Sequence changes in a minibinder against LexA

The target was the repressor LexA from a Chlamydiia bacterium: MHGLTQKQRTLLDFIKQCDAMPSYRTIQRKFAYASVSTVAGHIAALKKKGYLPLPKTEDGACSVPIIGVFAEGKPLELNVRSTSVVWTAKRRETLYALHVQSAQEHILEGDILVIATSTEPCDQMLCLVEIDGNAHLRRTALEGPYIRLVALSGEEQIVAKDDIIIRAHILEIIRRL

The starting minibinder was: MLRITAIIENEREKRTVIMTVPDENGEGWSQERIEYYEDYKLEIIRNLYAGYMVLEFTSEVLN

Backbone model:
């Protein structure tokens, strides 16, 4: 088990003995970790290295949870409902969806944005970005120490990498009639 | 209603993320159900706010 710490190896062995994936708080109590955030970090490391999910995991559904609301120029709002999902043919390890409250041009209130979390600029896709804590949809292109932003309106802006945070790439926009 | 509050921080900002879950089916909030949503929301934070440190993470059942 290359690349795992002793604590991560011990955690993996425990998970293999369980009938189902234990909760982070169960793991925290079992191993006396200081916080569930520490446990989440260990689980993320196991997933990144390919040790989780375990080999007998059933096929994942293509359903994607709606975790919040996007409004152009306003902070991203998280509001998770257990019954709010959409379906997509696009598969990535981390997919979420956002309900559109307001946006620019041909993206309308009621649309659903399917997003893949990422911090990387991408000139081939719309990105969910934050500038001064407010959410925007922009195409992004890396230009040395700067990022070129193109709004849906076509408006262009160049910002330093440190002035913008990229949260996700938009994979799909779903509109229901 | 379950309210989950996280205080998160990176080099640029400290912010509070409040996440809510309604009890739409009237099932109430067992410890198992609370822990499920805590894990779920923590994963959302780790993925959407990659690189942030979680300073505080608490949950509260509200009427």
């Amino acid at each position: 088990m290359h690349g795992l710490t002793q604590k991560q190896r011990t955690l993996l062995d425990f998970i293999k003995q369980c009938d189902a994936m234990p909760s982070y708080r169960t793991i925290q109590r079992k191993f006396a970790y200081a916080s569930v955030s520490t446990v989440a970090g260990h689980i993320a490391a196991l997933k990144k290295k390919g040790y989780l999910p375990l080999p007998k995991t059933e096929d994942g559904a293509c359903s994607v949870p709606i975790i919040g609301v996007f409004a152009e120029g306003k902070p991203l709002e998280l509001n998770v409902r257990s019954t709010s999902v959409v379906w997509t043919a696009k598969r990535r390890e981390t997919l979420y969806a956002l309900h559109v409250q307001s946006a620019q041009e041909h993206i309308l209130e009621g649309d659903i944005l399917v997003i893949a979390t990422s911090t990387e600029p991408c000139d081939q896709m719309l990105c969910l970005v934050e500038i001064d804590g407010n959410a925007h949809l922009r195409r992004t292109a890396l230009e040395g120490p700067y990022i070129r932003l193109v709004a849906l309106s076509g408006e262009e802006q160049i910002v330093a990498k440190d002035d913008i945070i990229i949260r996700a790439h938009i994979l799909e926009i779903i509109r229901r009639l | 209603m379950l309210r989950i509050t996280a205080i998160i921080e990176n080099e640029r900002e400290k912010r509070t993320v409040i996440m809510t879950v309604p009890d739409e089916n009237g099932e109430g909030w067992s410890q198992e159900r609370i822990e499920y949503y805590e894990d779920y929301k923590l994963e959302i934070i780790r993925n959407l706010y990659a690189g942030y440190m979680v300073l505080e993470f608490t949950s509260e059942v509200l009427n």

All structures and outcomes here were computed rather than measured, with each change's effect inferred from a predicted complex.

Following the change of lysine 41 to glycine, the binder was predicted to bind much more tightly. Neither residue, in the binder's helix, made steady contact with the target. Elsewhere, binder Glu24 gained hydrogen bonds to target Ser82 and binder Leu48 settled against target Leu78, while some other contacts lapsed. The benefit may have been indirect, through altered seating of the helix. The change was kept.

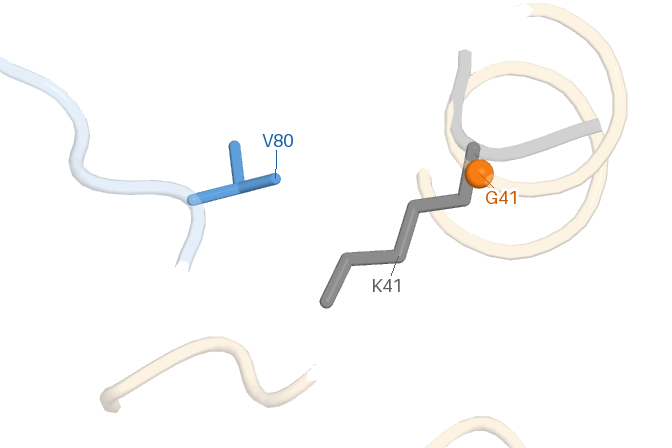
Lysine 41 to glycine near target Val80, with the old side chain gray, the new one orange and target residues blue. Throughout, dashed lines are the polar contacts of just the one model drawn; the text goes by what most predictions agree on, which may be fewer bonds.

Changing methionine 19 to leucine, in the binder's second strand, was expected to make it bind better. Both side chains rested against target Leu78 and Val80. With the partners unchanged, one possible explanation was that the shorter, less flexible leucine fitted this nonpolar patch more snugly. This mutant, carrying Gly41 and Leu19, became the best design so far.

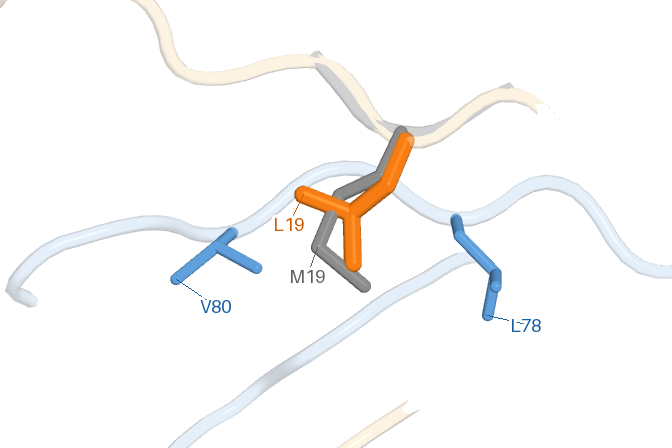
Methionine 19 to leucine, with target Leu78 and Val80.

Predicted binding deteriorated after threonine 20 was changed to asparagine. This strand position still formed backbone hydrogen bonds with target Leu78 and Val80, but the threonine's hydrogen bond to target Asn79 disappeared. That loss, perhaps together with asparagine's weaker preference for strands, apparently outweighed new contacts made by binder Pro22 and Glu24. Thr20 stayed.

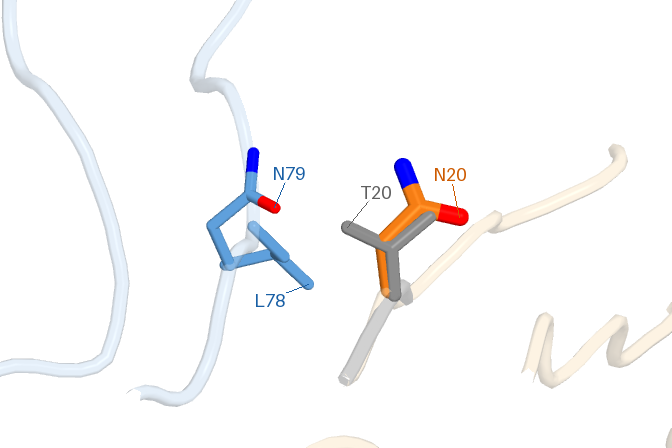
Threonine 20 to asparagine, with target Leu78 and Asn79.

Benchmarked against the best design so far, the leucine 19 to aspartate mutant ranked far lower for predicted binding. Aspartate still touched target Leu78 and Val80 and even added a hydrogen bond to the Val80 backbone. However, placing a charge against nonpolar side chains probably cost more than that bond repaid. Binder Thr20 also lost its bond to target Asn79, and binder Leu48 left target Leu78. Leu19 was retained.

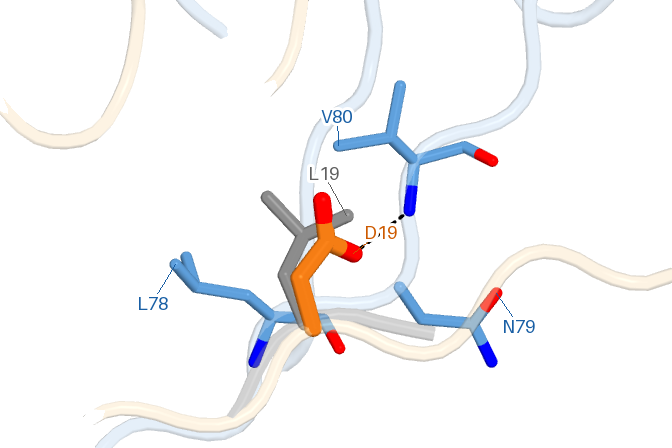
Leucine 19 to aspartate, with target Leu78, Asn79 and Val80.

With glutamate 24 changed to arginine, the binder was predicted to hold the target less tightly. From its loop, the glutamate had formed a salt bridge with target Arg81 and hydrogen bonds to the side chain and backbone of target Ser82. Arginine kept only hydrogen bonding to Ser82. A positive side chain could not pair with Arg81, which plausibly explained the decline, and the change was discarded.

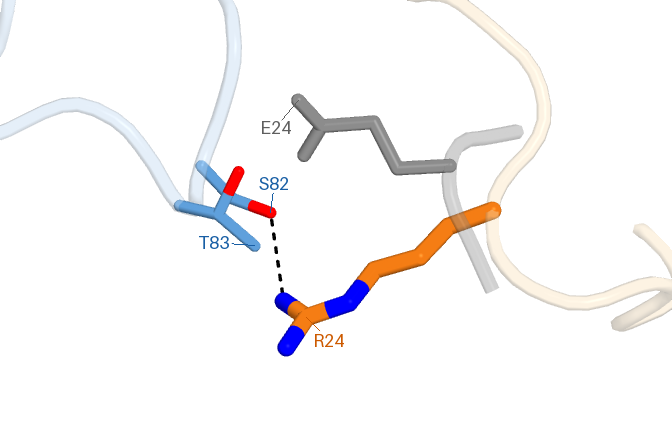
Glutamate 24 to arginine, with target Ser82 and Thr83.

Given a change of valine 21 to tryptophan, the binder was predicted to bind worse. The valine, in the second strand, had only grazed target Val80, whereas tryptophan lay firmly against it. Meanwhile, binder Thr20 lost its hydrogen bond to target Asn79, and binder Glu24 lost its salt bridge to target Arg81. The bulky ring seemed to gain its contact at its neighbours' expense, and Val21 remained.

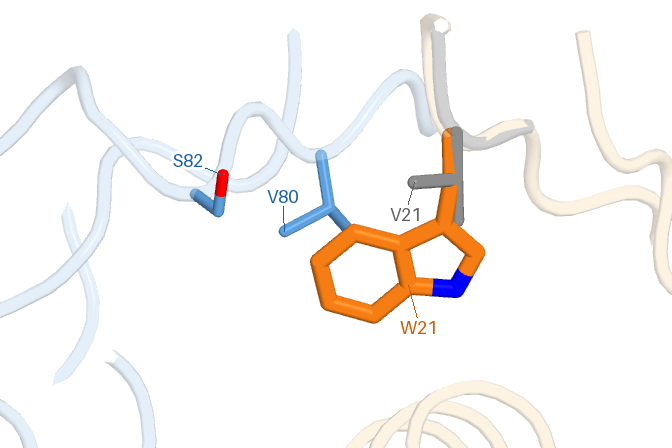
Valine 21 to tryptophan, with target Val80 and Ser82.

Modelled binding fell sharply after the change of tyrosine 49 to glutamate. The tyrosine, in the loop after the binder's helix, had leaned on target Arg167. Glutamate hardly reached that arginine and formed no salt bridge, despite its opposite charge. An aromatic ring offers a broad face to an arginine side chain, and this probably mattered more here than charge. The tyrosine was kept.

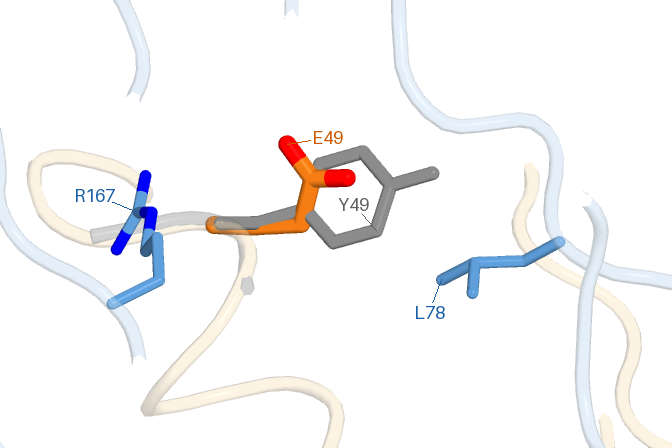
Tyrosine 49 to glutamate, with target Leu78 and Arg167.

The leucine 19 to tryptophan mutant ranked far below the best design so far in predicted binding. Tryptophan touched target Ile67 and Leu78 but gave up Val80. Next door, binder Thr20 lost its backbone pairing with target Leu78 and its bond to target Asn79, suggesting that the ring pried the strand away. Taken with the methionine and aspartate results, this pointed to a site suited to a nonpolar side chain of moderate size. Leu19 again stayed.

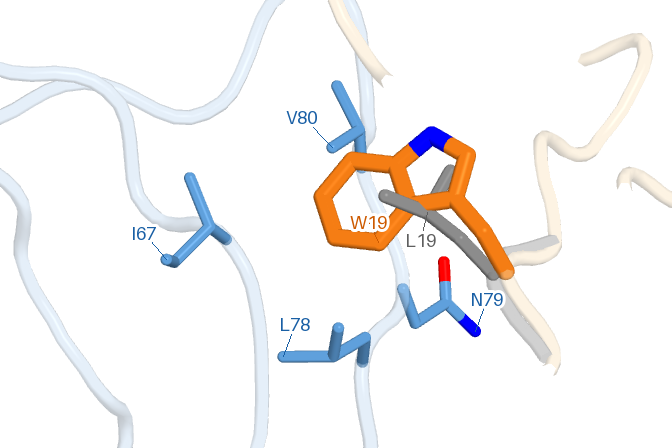
Leucine 19 to tryptophan, with target Ile67, Leu78, Asn79 and Val80.

Following the change of leucine 48 to alanine, the binder was expected to bind far less tightly. The leucine, at the end of the helix, had nestled against target Leu78 while its backbone hydrogen-bonded to target Arg167. The mutant could not be placed reliably on the target, so its contacts could not be read. Losing a hydrophobic anchor was a plausible cause, and the change was dropped.

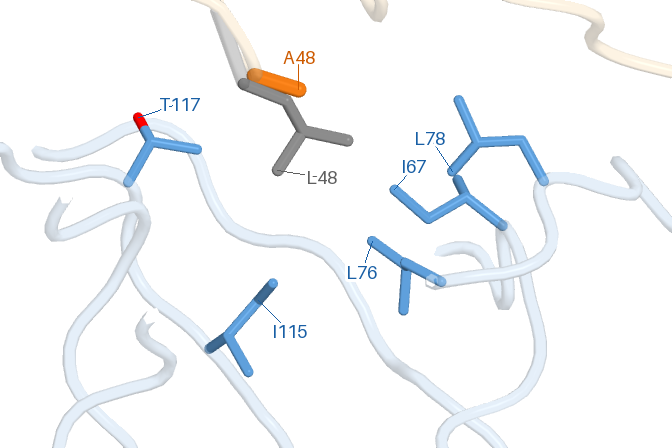
Leucine 48 to alanine, laid onto the earlier design's pose, with target Ile67, Leu76, Leu78, Ile115 and Thr117.

If arginine 15 was changed to asparagine, the prediction was for poorer binding. In the second strand, the arginine had made a salt bridge with target Glu130, though it also lay near the like-charged target Arg167. The short, neutral asparagine had no lasting contact with the target. The salt bridge was apparently worth more than relief from that repulsion, so Arg15 was retained.

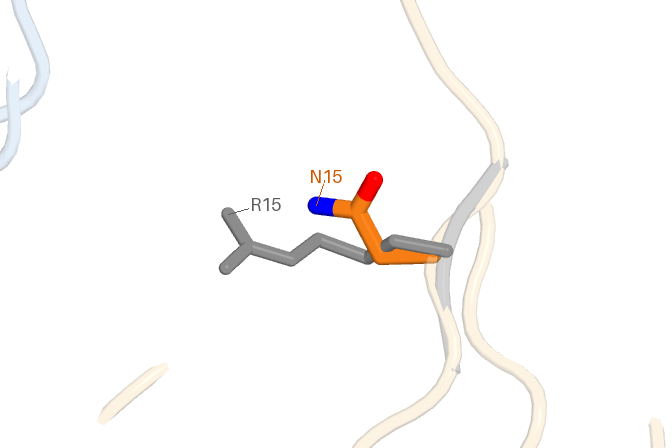
Arginine 15 to asparagine, with no target residue close enough to be drawn.

Computed binding deteriorated greatly after arginine 15 was changed to histidine. Shorter than arginine and mostly neutral, histidine likewise lost the bridge to target Glu130 and found no steady partner. Both replacements suggested a need for reach and positive charge, although the contacts did not explain why histidine fared so much worse. This change was also set aside.

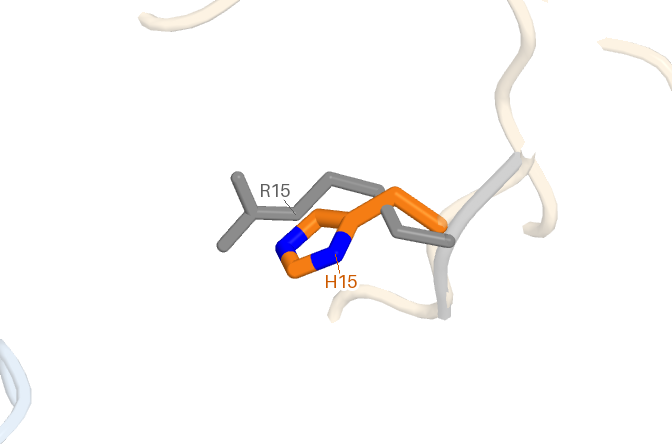
Arginine 15 to histidine, with no target residue near enough to appear.

Compared with the best design so far, the tyrosine 40 to phenylalanine mutant ranked higher for predicted binding. Both rings extended from the helix onto target Pro65 and Val80, and in the mutant binder Asn47 gained contact with target Thr117. The tyrosine's hydroxyl had made no hydrogen bond to the target, so removing it probably suited these nonpolar surroundings. Phe40 joined Gly41 and Leu19 in the best design so far.

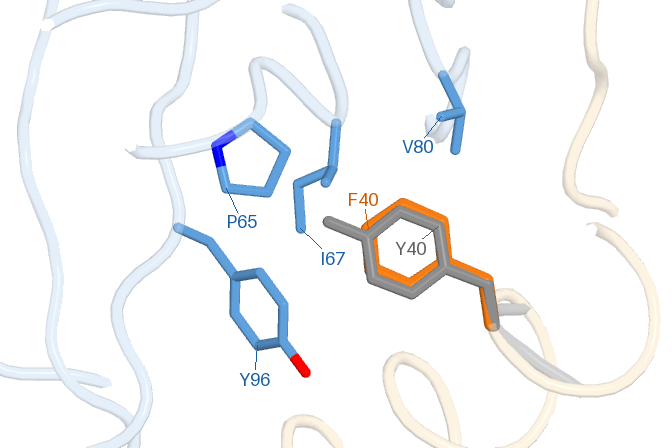
Tyrosine 40 to phenylalanine, with target Pro65, Ile67, Val80 and Tyr96.

Following the change of aspartate 39 to asparagine, the binder was predicted to bind about as tightly as before. The aspartate, in the helix, had touched target Tyr24 and hydrogen-bonded to its backbone, while asparagine made no steady contact. The pose shifted, binder Glu38 lost its salt bridge to target Arg25, and binder Leu42 parted from target Tyr24 and Val36. These contacts seemed to contribute little, but with no gain the change was not adopted.

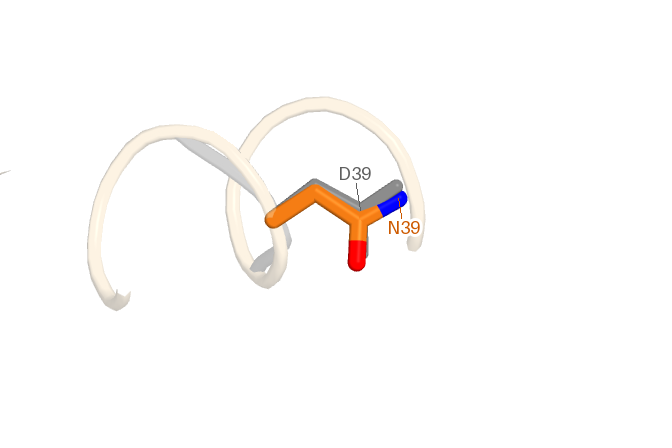
Aspartate 39 to asparagine, with no target residue close enough to be shown.

With glutamate 24 changed to leucine, the binder was expected to bind worse. In the best design so far, the glutamate bridged to target Arg81 and hydrogen-bonded to target Ser82 and Thr83. Leucine merely rested against Ser82, and binder Leu19 lost touch with target Val80. A nonpolar side chain apparently could not replace the polar network, so Glu24 stayed.

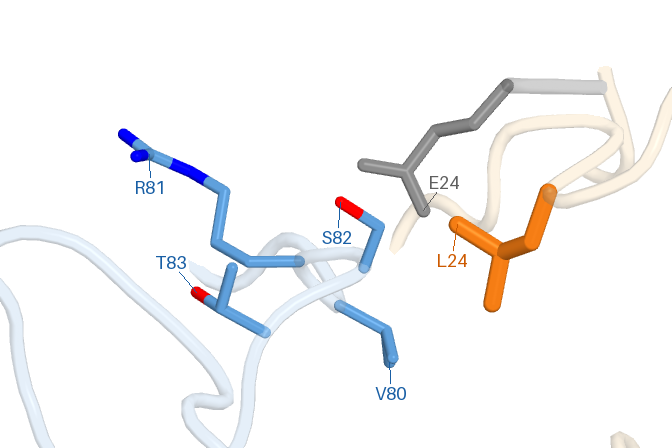
Glutamate 24 to leucine, with target Val80, Arg81, Ser82 and Thr83.

Predicted binding remained comparable after arginine 46 was changed to glutamine. The arginine had lain against target Ala40, helix against helix, whereas glutamine only brushed target Ser37 and Ala40. With no salt bridge to the target at stake, the charge was probably dispensable. The best design so far was left unchanged.

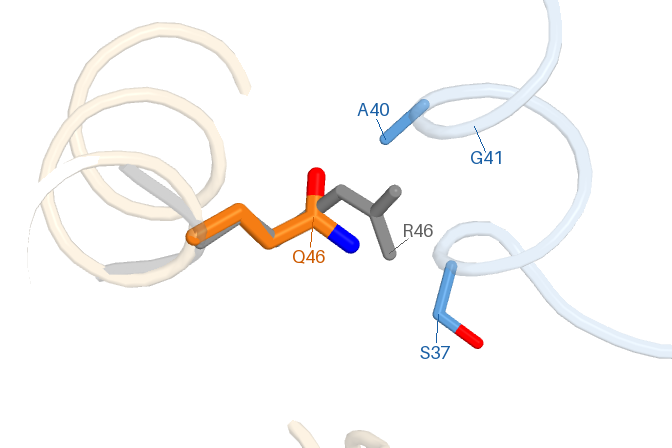
Arginine 46 to glutamine, with target Ser37, Ala40 and Gly41.

Benchmarked against the best design so far, the aspartate 39 to valine mutant ranked about equally for predicted binding. Like asparagine, valine gave up the contact with target Tyr24, and binder Glu38 and Leu42 lost the same partners as before. Similar outcomes from a polar and a nonpolar replacement suggested a tolerant part of the interface. Asp39 was left in place.

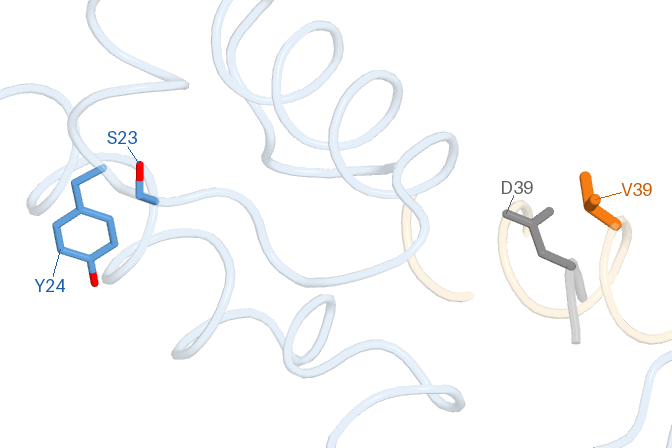
Aspartate 39 to valine, with target Ser23 and Tyr24.

After the change of tyrosine 37 to glycine, the binder was expected to bind less tightly. The tyrosine had reached from the helix to target Ser82, and glycine had no side chain to do so. Although a few contacts formed elsewhere, binder Thr20 lost hydrogen bonds to target Leu78 and Asn79. The ring may have helped steady the binder along this target loop, and it was retained.

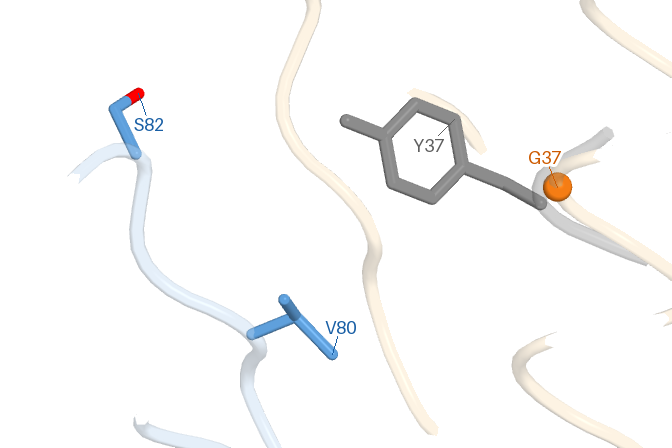
Tyrosine 37 to glycine, with target Val80 and Ser82.

Given a change of glutamate 24 to alanine, the binder was predicted to bind worse. Alanine kept none of the glutamate's contacts with target Arg81, Ser82 and Thr83. Since positive, nonpolar and small replacements had all fallen short, the carboxylate itself was probably what this site rewarded. The change was not kept.

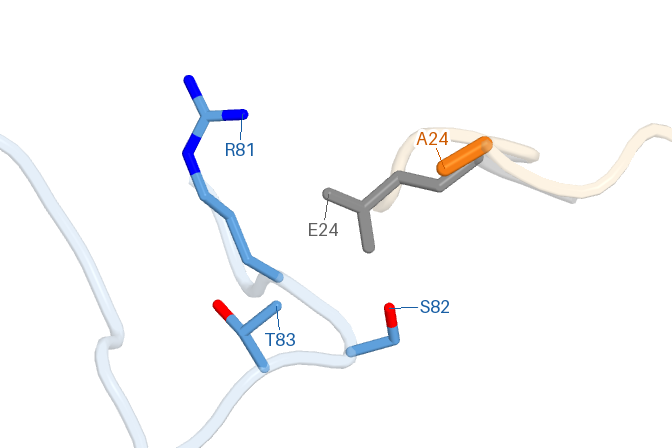
Glutamate 24 to alanine, with target Arg81, Ser82 and Thr83.

The best design overall combined lysine 41 to glycine, methionine 19 to leucine and tyrosine 40 to phenylalanine. It had a confidently modelled interface and ranked far above the starting design for predicted binding.

Its sequence was: MLRITAIIENEREKRTVILTVPDENGEGWSQERIEYYEDFGLEIIRNLYAGYMVLEFTSEVLN

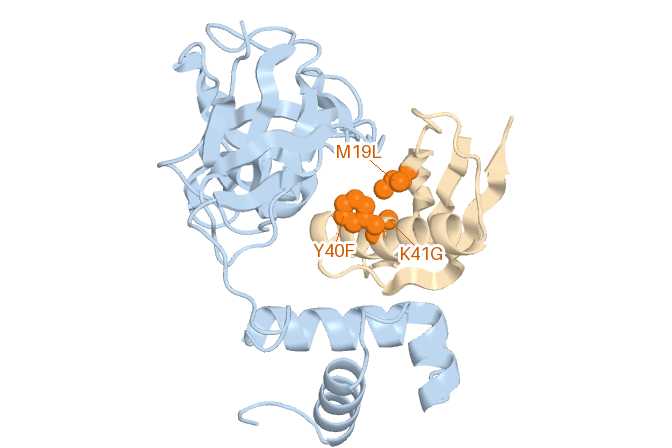
The final complex, with the target pale blue, the binder pale orange and the side chains that differ from the start as orange spheres.

Overall, the predictions favored a binder that covered the target's nonpolar patch around Pro65, Leu78 and Val80 with well-fitting hydrophobic side chains: leucine at binder positions 19 and 48, and phenylalanine at 40. Along the adjoining target loop, they favored threonine at binder position 20 for backbone pairing and a bond to Asn79, glutamate at 24 for Arg81, Ser82 and Thr83, and tyrosine at 37 against Ser82. They also favored binder Arg15 for target Glu130 and the ring of binder Tyr49 for target Arg167. Glycine was preferred to lysine at binder position 41, probably indirectly, while positions 39 and 46 tolerated the replacements tried.

The predictions disfavored aspartate at binder position 19, tryptophan at 19 or 21, trimming the side chains at 37 or 48, exchanging the ring at 49 for a negative charge, and giving up the salt bridges at 15 and 24. An added contact was no guarantee of better predicted binding, particularly when the binder's hold on the target loop from Leu78 to Thr83 was disturbed.